Side-chain replacements in a minibinder against a lipocalin-like domain-containing protein

The target, a lipocalin-like domain-containing protein from Filimonas, has the sequence: MSVKKRLFTWMGIAAMGSFAFYACSKEEETTNGLEVYSQSVLGRWNVVYQGQFNNTDTTRDTIVGTDADFMDFGKNDTVMSNTILFGEDTSPFTILNVQRFLIGADTVHNASLVSGMLNLYIRQPLTDSTYTQWWVDLKKAD

The starting minibinder, 77 residues long, has the sequence: GFSYEEVQEVLEAIHDYYKKKKGKDAVFFNIEEEDGEEYVYVRVDGEIVAEVELEYLVEAYQELGKDPDELMEELLQ

Predicted starting complex, target first:
């Protein structure tokens, strides 16, 4: 069933100014909030959806997760995963803040963590104005 | 700018709206950047149902008195 999409008109802003201001505002998270966030990330997550987006292409591919697709953030600071982000992988991880993880050598971004639903993505620049983004939608396992 | 807590609060309100009003649990939020602005894409059961600038979304929620029903009427209507 199709859902009516809505696009909001936005005004262009000089990229350098807007980027620096936004980044600064997001670094004021409390220590208690980061601790609660970090505890919420630990454990096993099942992949519900995952996919790739390239901002030069209007097509978005969404792949339904299978029983074999997961991420498991262990208390030993090791994440085991099978996702579009890394394939089958076991890597150390560090939660730098509520928006950024290090997993192995890669910076992974958190778009959201709401009610046991976690979105993570990797954005890789291709040119000055284009990028590819890989993302996973994760639901906390019981 | 807005704090992580302010952003997560509005995303939680949207999630709760779909769960309580539509019976939908698979609600996810993706963030994409275009021309220096962050956009939130709301996905429900894998389909994008809303696309909105992050700052506008947070501001609208606060201006509407943090009322999820009024927010969703604005976003979907």
């Amino acid at each position: 069933m199709s859902v009516k999409k809505r696009l909001f008109t936005w005004m262009g802003i000089a990229a350098m100014g807007s980027f620096a201001f936004y980044a600064c505002s997001k670094e004021e998270e409390t220590t208690n909030g980061l601790e609660v966030y970090s505890q919420s990330v630990l454990g096993r997550w099942n992949v519900v959806y995952q996919g790739q987006f390239n901002n030069t292409d209007t097509t978005r591919d969404t792949i339904v997760g299978t029983d074999a697709d997961f991420m498991d953030f262990g208390k030993n600071d090791t994440v085991m995963s099978n996702t579009i982000l890394f394939g089958e992988d076991t890597s150390p991880f560090t939660i730098l803040n509520v928006q950024r993880f290090l997993i192995g050598a890669d910076t992974v971004h958190n778009a959201s963590l709401v009610s046991g639903m976690l979105n993570l993505y990797i954005r890789q620049p291709l040119t000055d104005s284009t990028y590819t983004q890989w993302w996973v939608d994760l639901k906390k396992a019981d | 700018g807005f704090s992580y807590e302010e952003v997560q609060e509005v995303l939680e309100a949207i999630h709760d709206y779909y769960k309580k009003k539509k019976g939908k649990d698979a609600v996810f939020f993706n963030i994409e950047e275009e021309d220096g602005e962050e956009y939130v894409y709301v996905r429900v059961d894998g389909e994008i149902v809303a696309e909105v600038e992050l700052e506008y979304l947070v501001e609208a929620y606060q201006e509407l008195g943090k009322d999820p029903d009024e927010l969703m009427e604005e976003l979907l209507q």

The site spans target strands and nearby helices and loops. On the binder's first strand, F28 rests against target V48, M117, D137 and L138, and F29 makes a backbone hydrogen bond to target S112. From the second strand, binder R43 reaches target W135 and D137, while the binder's first helix runs past target V98, V114 and S115. All structures and changes in binding described here are computed, not measured.

With F28D, the predicted association of binder and target deteriorates sharply. The variant has no reliable pose, so its contacts cannot be read. A short, charged aspartate is presumably a poor substitute for a ring lying against target V48, M117 and L138, and it may also repel target D137. The starting sequence remains the working design.

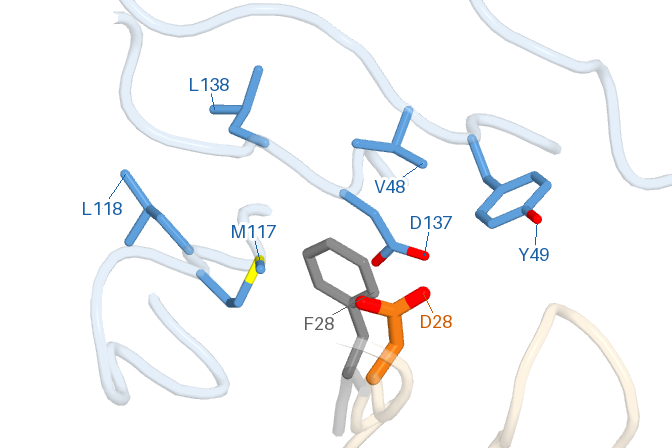
F28D laid onto the earlier pose, with the old side chain gray, the new one orange and target residues, including V48, M117, D137 and L138, blue. These views use one predicted model apiece and draw its polar contacts as dashes; the text goes by what most predictions agree on, which may be fewer bonds.

For Y4T, in the binder's first helix, the prediction is essentially unchanged binding. Tyrosine contacts target E29, Y37 and V98, whereas threonine keeps only V98, and binder I48 leaves target R60 as the pose shifts. The large ring appears dispensable at this stage, but removing it gains nothing, so Y4 stays.

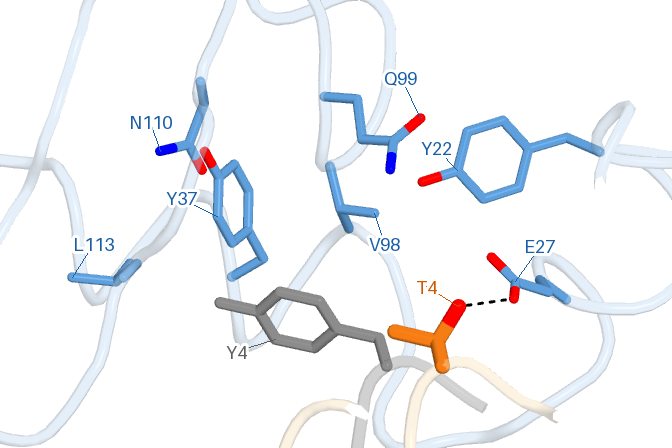
Y4T with target residues including Y37, V98 and Q99.

With V52I, the binder likely ranks alongside the working design in predicted binding. Valine on the third strand only grazes target F8, and isoleucine, in a shifted pose, grazes target V3. The extra carbon finds little to pack against.

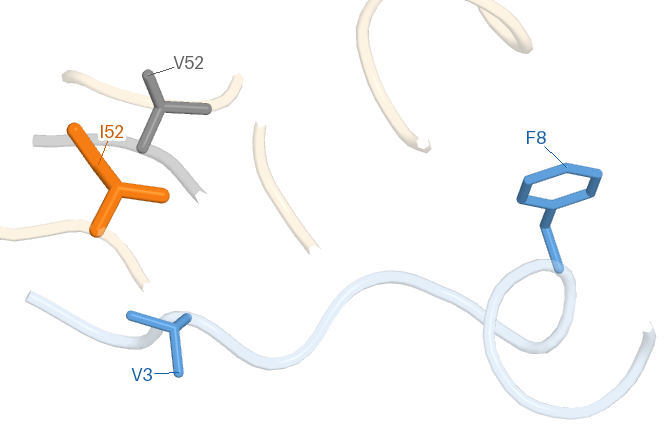
V52I with target V3 and F8.

Were the binder to take on Y39F, no real change in binding would be expected. Tyrosine on the second strand leans on target W10, while phenylalanine has no lasting partner, and binder F29 slips off target V114. Neither contact seems essential here.

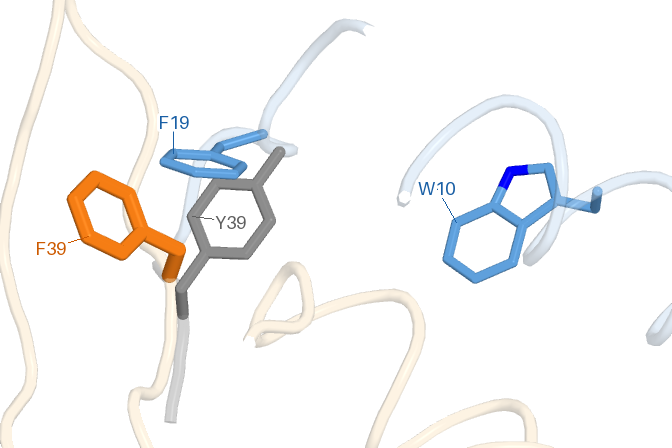
Y39F with target W10 and F19.

The E53N variant is predicted to keep the affinity of the working design. Neither residue at this third-strand position steadily engages the target, yet the pose moves. Binder F28 gives up target V48, M117 and D137 and gains a backbone hydrogen bond to target S112, while binder V27 takes over the packing against M117 and D137, perhaps in compensation.

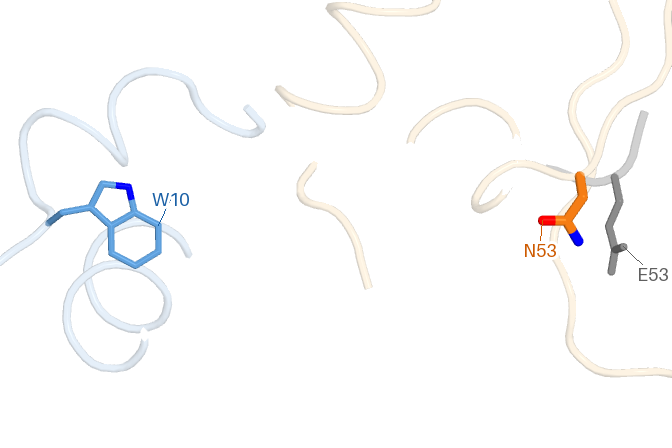
E53N with target W10.

With F2Y, the modelled association improves. In this loop near the binder's amino terminus, phenylalanine brushes target S25 and tyrosine brushes target K26. The pose adjusts, giving binder G46 a backbone hydrogen bond to target Y49 and parting binder F29 from target V114. A hydroxyl may suit a partly exposed position, but such faint local contacts do not explain the gain. F2Y enters the working design.

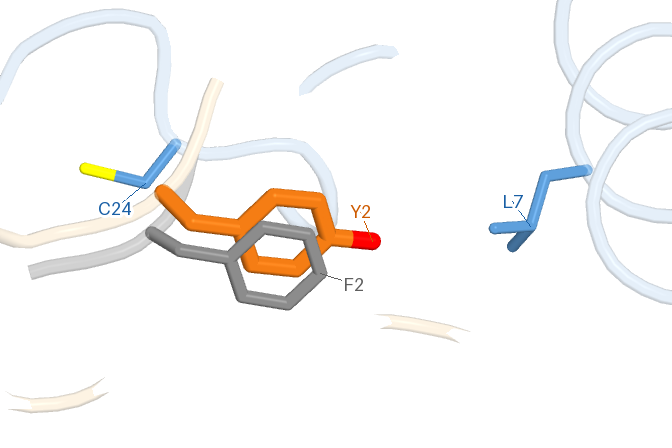
F2Y with target L7 and C24.

For E38Q, the computed effect on binding is negligible. In the current pose this second-strand position has no stable target contact as either acid or amide, so removing the charge has little to act on.

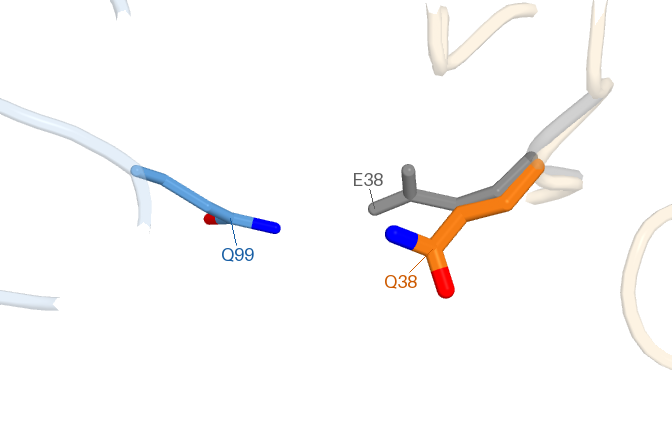
E38Q with target Q99, the old binder laid onto the new pose.

With E33L, predicted binding ranks level with the working design. The backbone of this first-strand glutamate hydrogen-bonds to target Y131. With leucine the binder adopts a different pose, in which the residue lies against target Q99 and makes a backbone hydrogen bond to it. The new arrangement offers no evident advantage and is not kept.

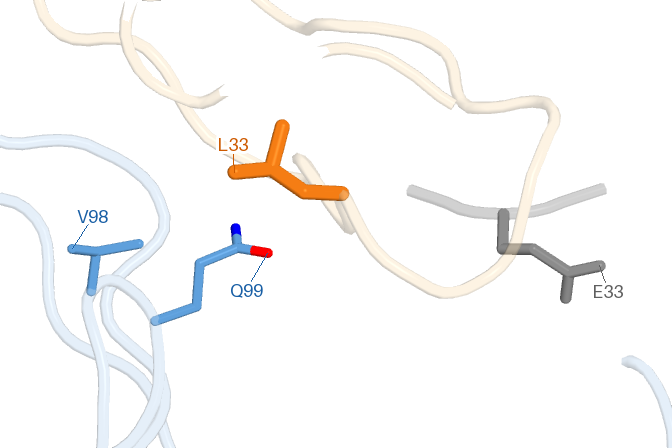
E33L with target V98 and Q99, the old binder laid onto the new pose.

Were the binder to take on F28M, the expected result would be a large loss of binding. Phenylalanine sits against target V48, M117, D137 and L138, but the methionine variant cannot be placed with confidence. Hydrophobicity alone seems insufficient, perhaps because a flexible chain cannot reproduce the broad, rigid face of a ring.

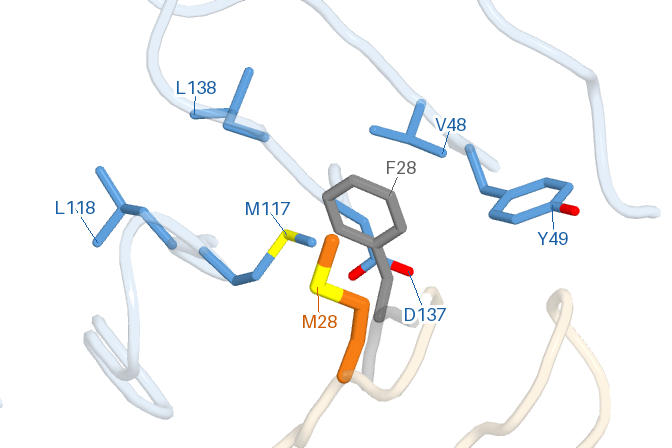
F28M with target residues including V48, M117, D137 and L138.

The R43S variant is predicted to lose affinity. Arginine lies along target W135 and forms a salt bridge with target D137, whereas serine scarcely reaches target R60 and D137. As the pose shifts, binder I31 loses backbone hydrogen bonds to target R123 and Q133, and binder E32 loses a salt bridge to target R60. The long cationic side chain probably also helps hold the neighboring strand in place.

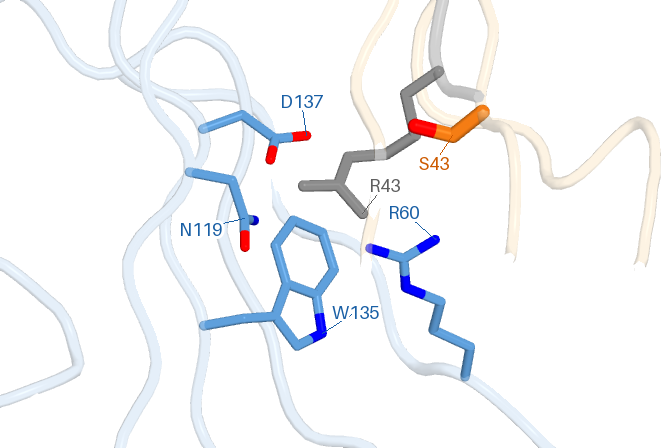
R43S with target R60, N119, W135 and D137.

With F28Y, the computed association deteriorates greatly. Tyrosine retains target V48, M117 and D137 but not L138. Binder D45 and G46 lose their backbone hydrogen bonds to target Y49, and binder F29 its packing against target S112. New contacts from binder D25 to target M117 and K139 do not make up the difference. Taken with aspartate and methionine, this suggests a patch that fits a plain phenyl ring and accommodates even one added hydroxyl poorly.

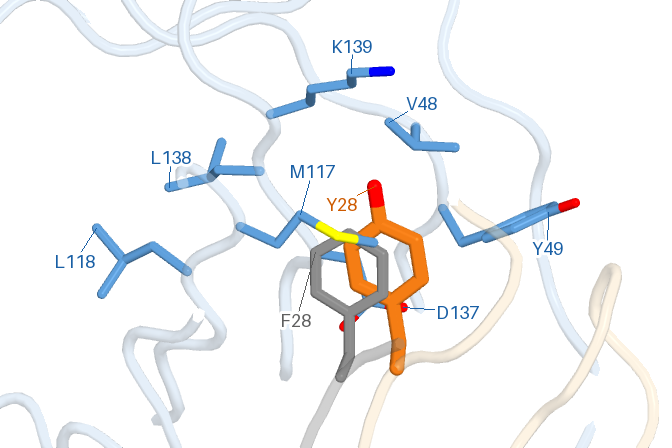
F28Y with target residues including V48, M117, D137, L138 and K139.

For Y4H, the prediction is that binding holds. In the working design, binder Y4 now contacts target V98 and Q99 and hydrogen-bonds to target N110. Histidine keeps only V98, as threonine did, again suggesting that the other contacts add little.

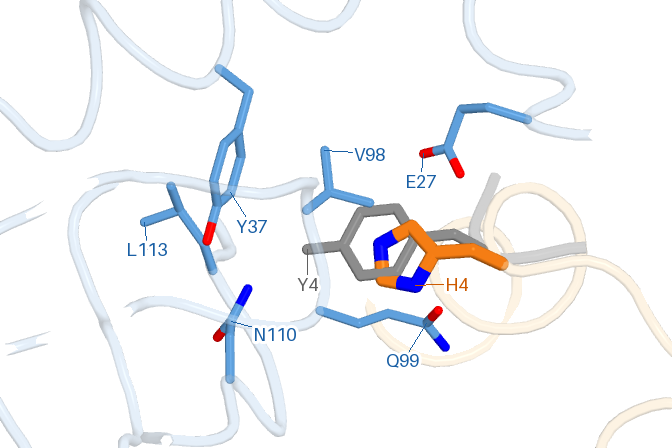
Y4H with target residues including V98, Q99 and N110.

With K20E, the binder is expected to rank alongside the working design. The pose shifts, but neither lysine nor glutamate at this first-helix position makes a persistent target contact, which probably explains why the charge reversal is tolerated.

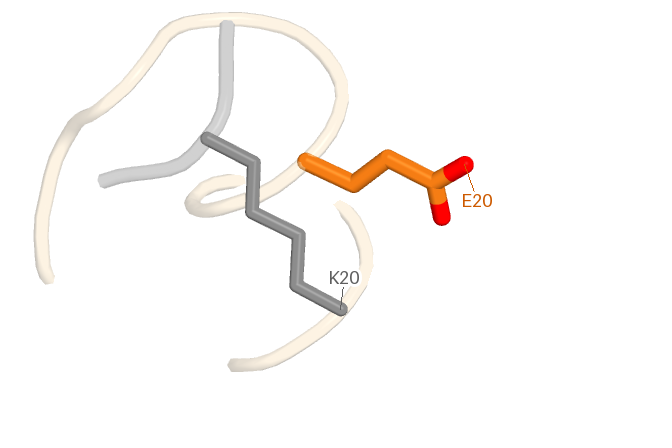
K20E, with no target residue close enough to be drawn.

Were the binder to take on S3A, modelled binding would stay about the same. Serine in the amino-terminal loop skims target K26, while alanine, in a shifted pose, makes a backbone hydrogen bond to target S25. A new hydrogen bond need not help, since the groups involved must give up bonds to water. S3 is retained.

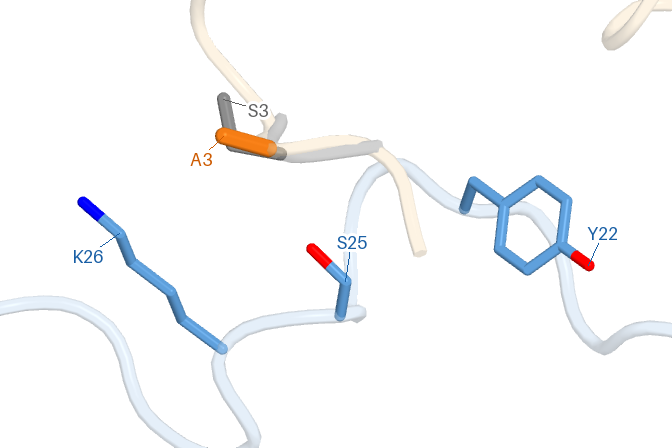
S3A with target Y22, S25 and K26, the old binder laid onto the new pose.

The A26N variant is predicted to gain affinity. In the loop leading to the binder's first strand, alanine just reaches target M117, while asparagine lightly touches target V48, Y49, M117 and K139. The pose shifts, and binder D45 loses its backbone hydrogen bond to target Y49. The larger amide may fill out the rim of the patch around binder F28, though these light contacts leave the cause uncertain. A26N joins F2Y in the working design.

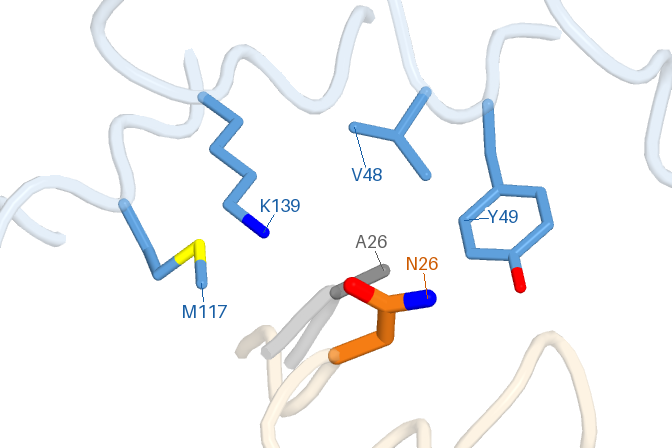
A26N with target V48, Y49, M117 and K139.

With N30Q, the predicted association improves greatly. Asparagine on the binder's first strand lies near target N119, Y121 and Q133, among others, without firmly engaging any. Glutamine hydrogen-bonds to N119 and Q133 and packs against N119 and Y121. One more methylene apparently brings the same amide within reach of its partners. The binder's first helix also resettles, with its Y4 and V7 meeting target Y22 and its L11 meeting target V114. In exchange, binder Y4 releases target Q99 and N110, and binder E12 releases target V114. N30Q is carried forward.

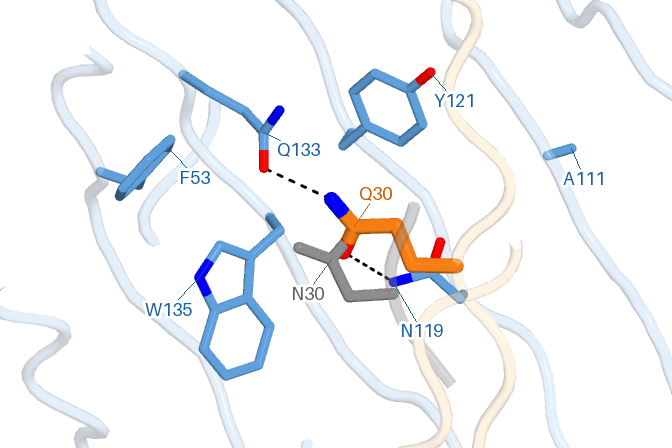
N30Q with target residues including N119, Y121 and Q133.

For G36L, the prediction is no appreciable change in binding. The loop glycine makes glancing contact with target F19, leucine finds no steady partner, and binder E34 loses a hydrogen bond to target Y131. The added hydrophobic bulk seems to go unused, and glycine stays.

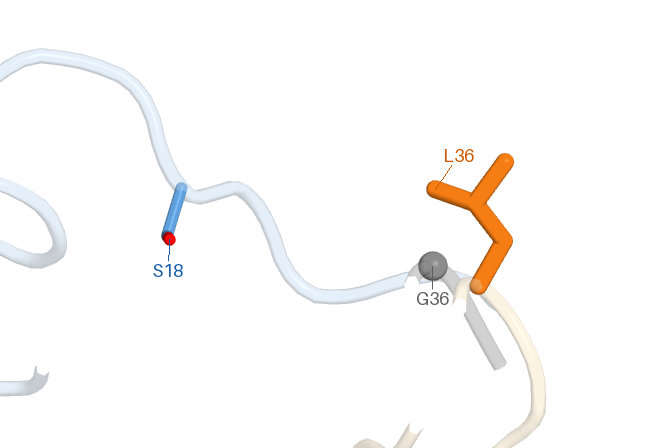
G36L with target S18.

The best design overall is F2Y/A26N/N30Q, which has a confidently modelled interface and is predicted to bind far better than the start. Its sequence is: GYSYEEVQEVLEAIHDYYKKKKGKDNVFFQIEEEDGEEYVYVRVDGEIVAEVELEYLVEAYQELGKDPDELMEELLQ

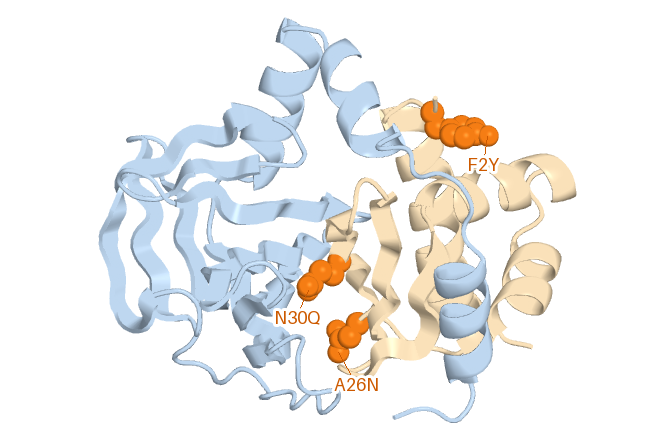
The final complex, with the target pale blue, the binder pale orange and the side chains of F2Y/A26N/N30Q as orange spheres.

The predictions favor a binder whose strands present closely matched side chains to the target's strands. Binder position 28 calls for phenylalanine against target V48, M117, L118, D137 and L138. Position 30 does best with the reach of glutamine, which bonds to target N119 and Q133, and position 43 with arginine, which meets both the ring of target W135 and the charge of target D137. In the final model, binder E32 and E34 also form salt bridges with target R123, although no replacement tests them. In the binder's loops, the predictions prefer N26, which ends up against target V48 and Y49, and Y2, which ends up against target F21.

The replacements to avoid are aspartate, methionine or even tyrosine at binder position 28, and serine at position 43. Changing charge or adding bulk where the binder has little hold on the target, as at positions 20, 36, 52 and 53, brings no predicted benefit.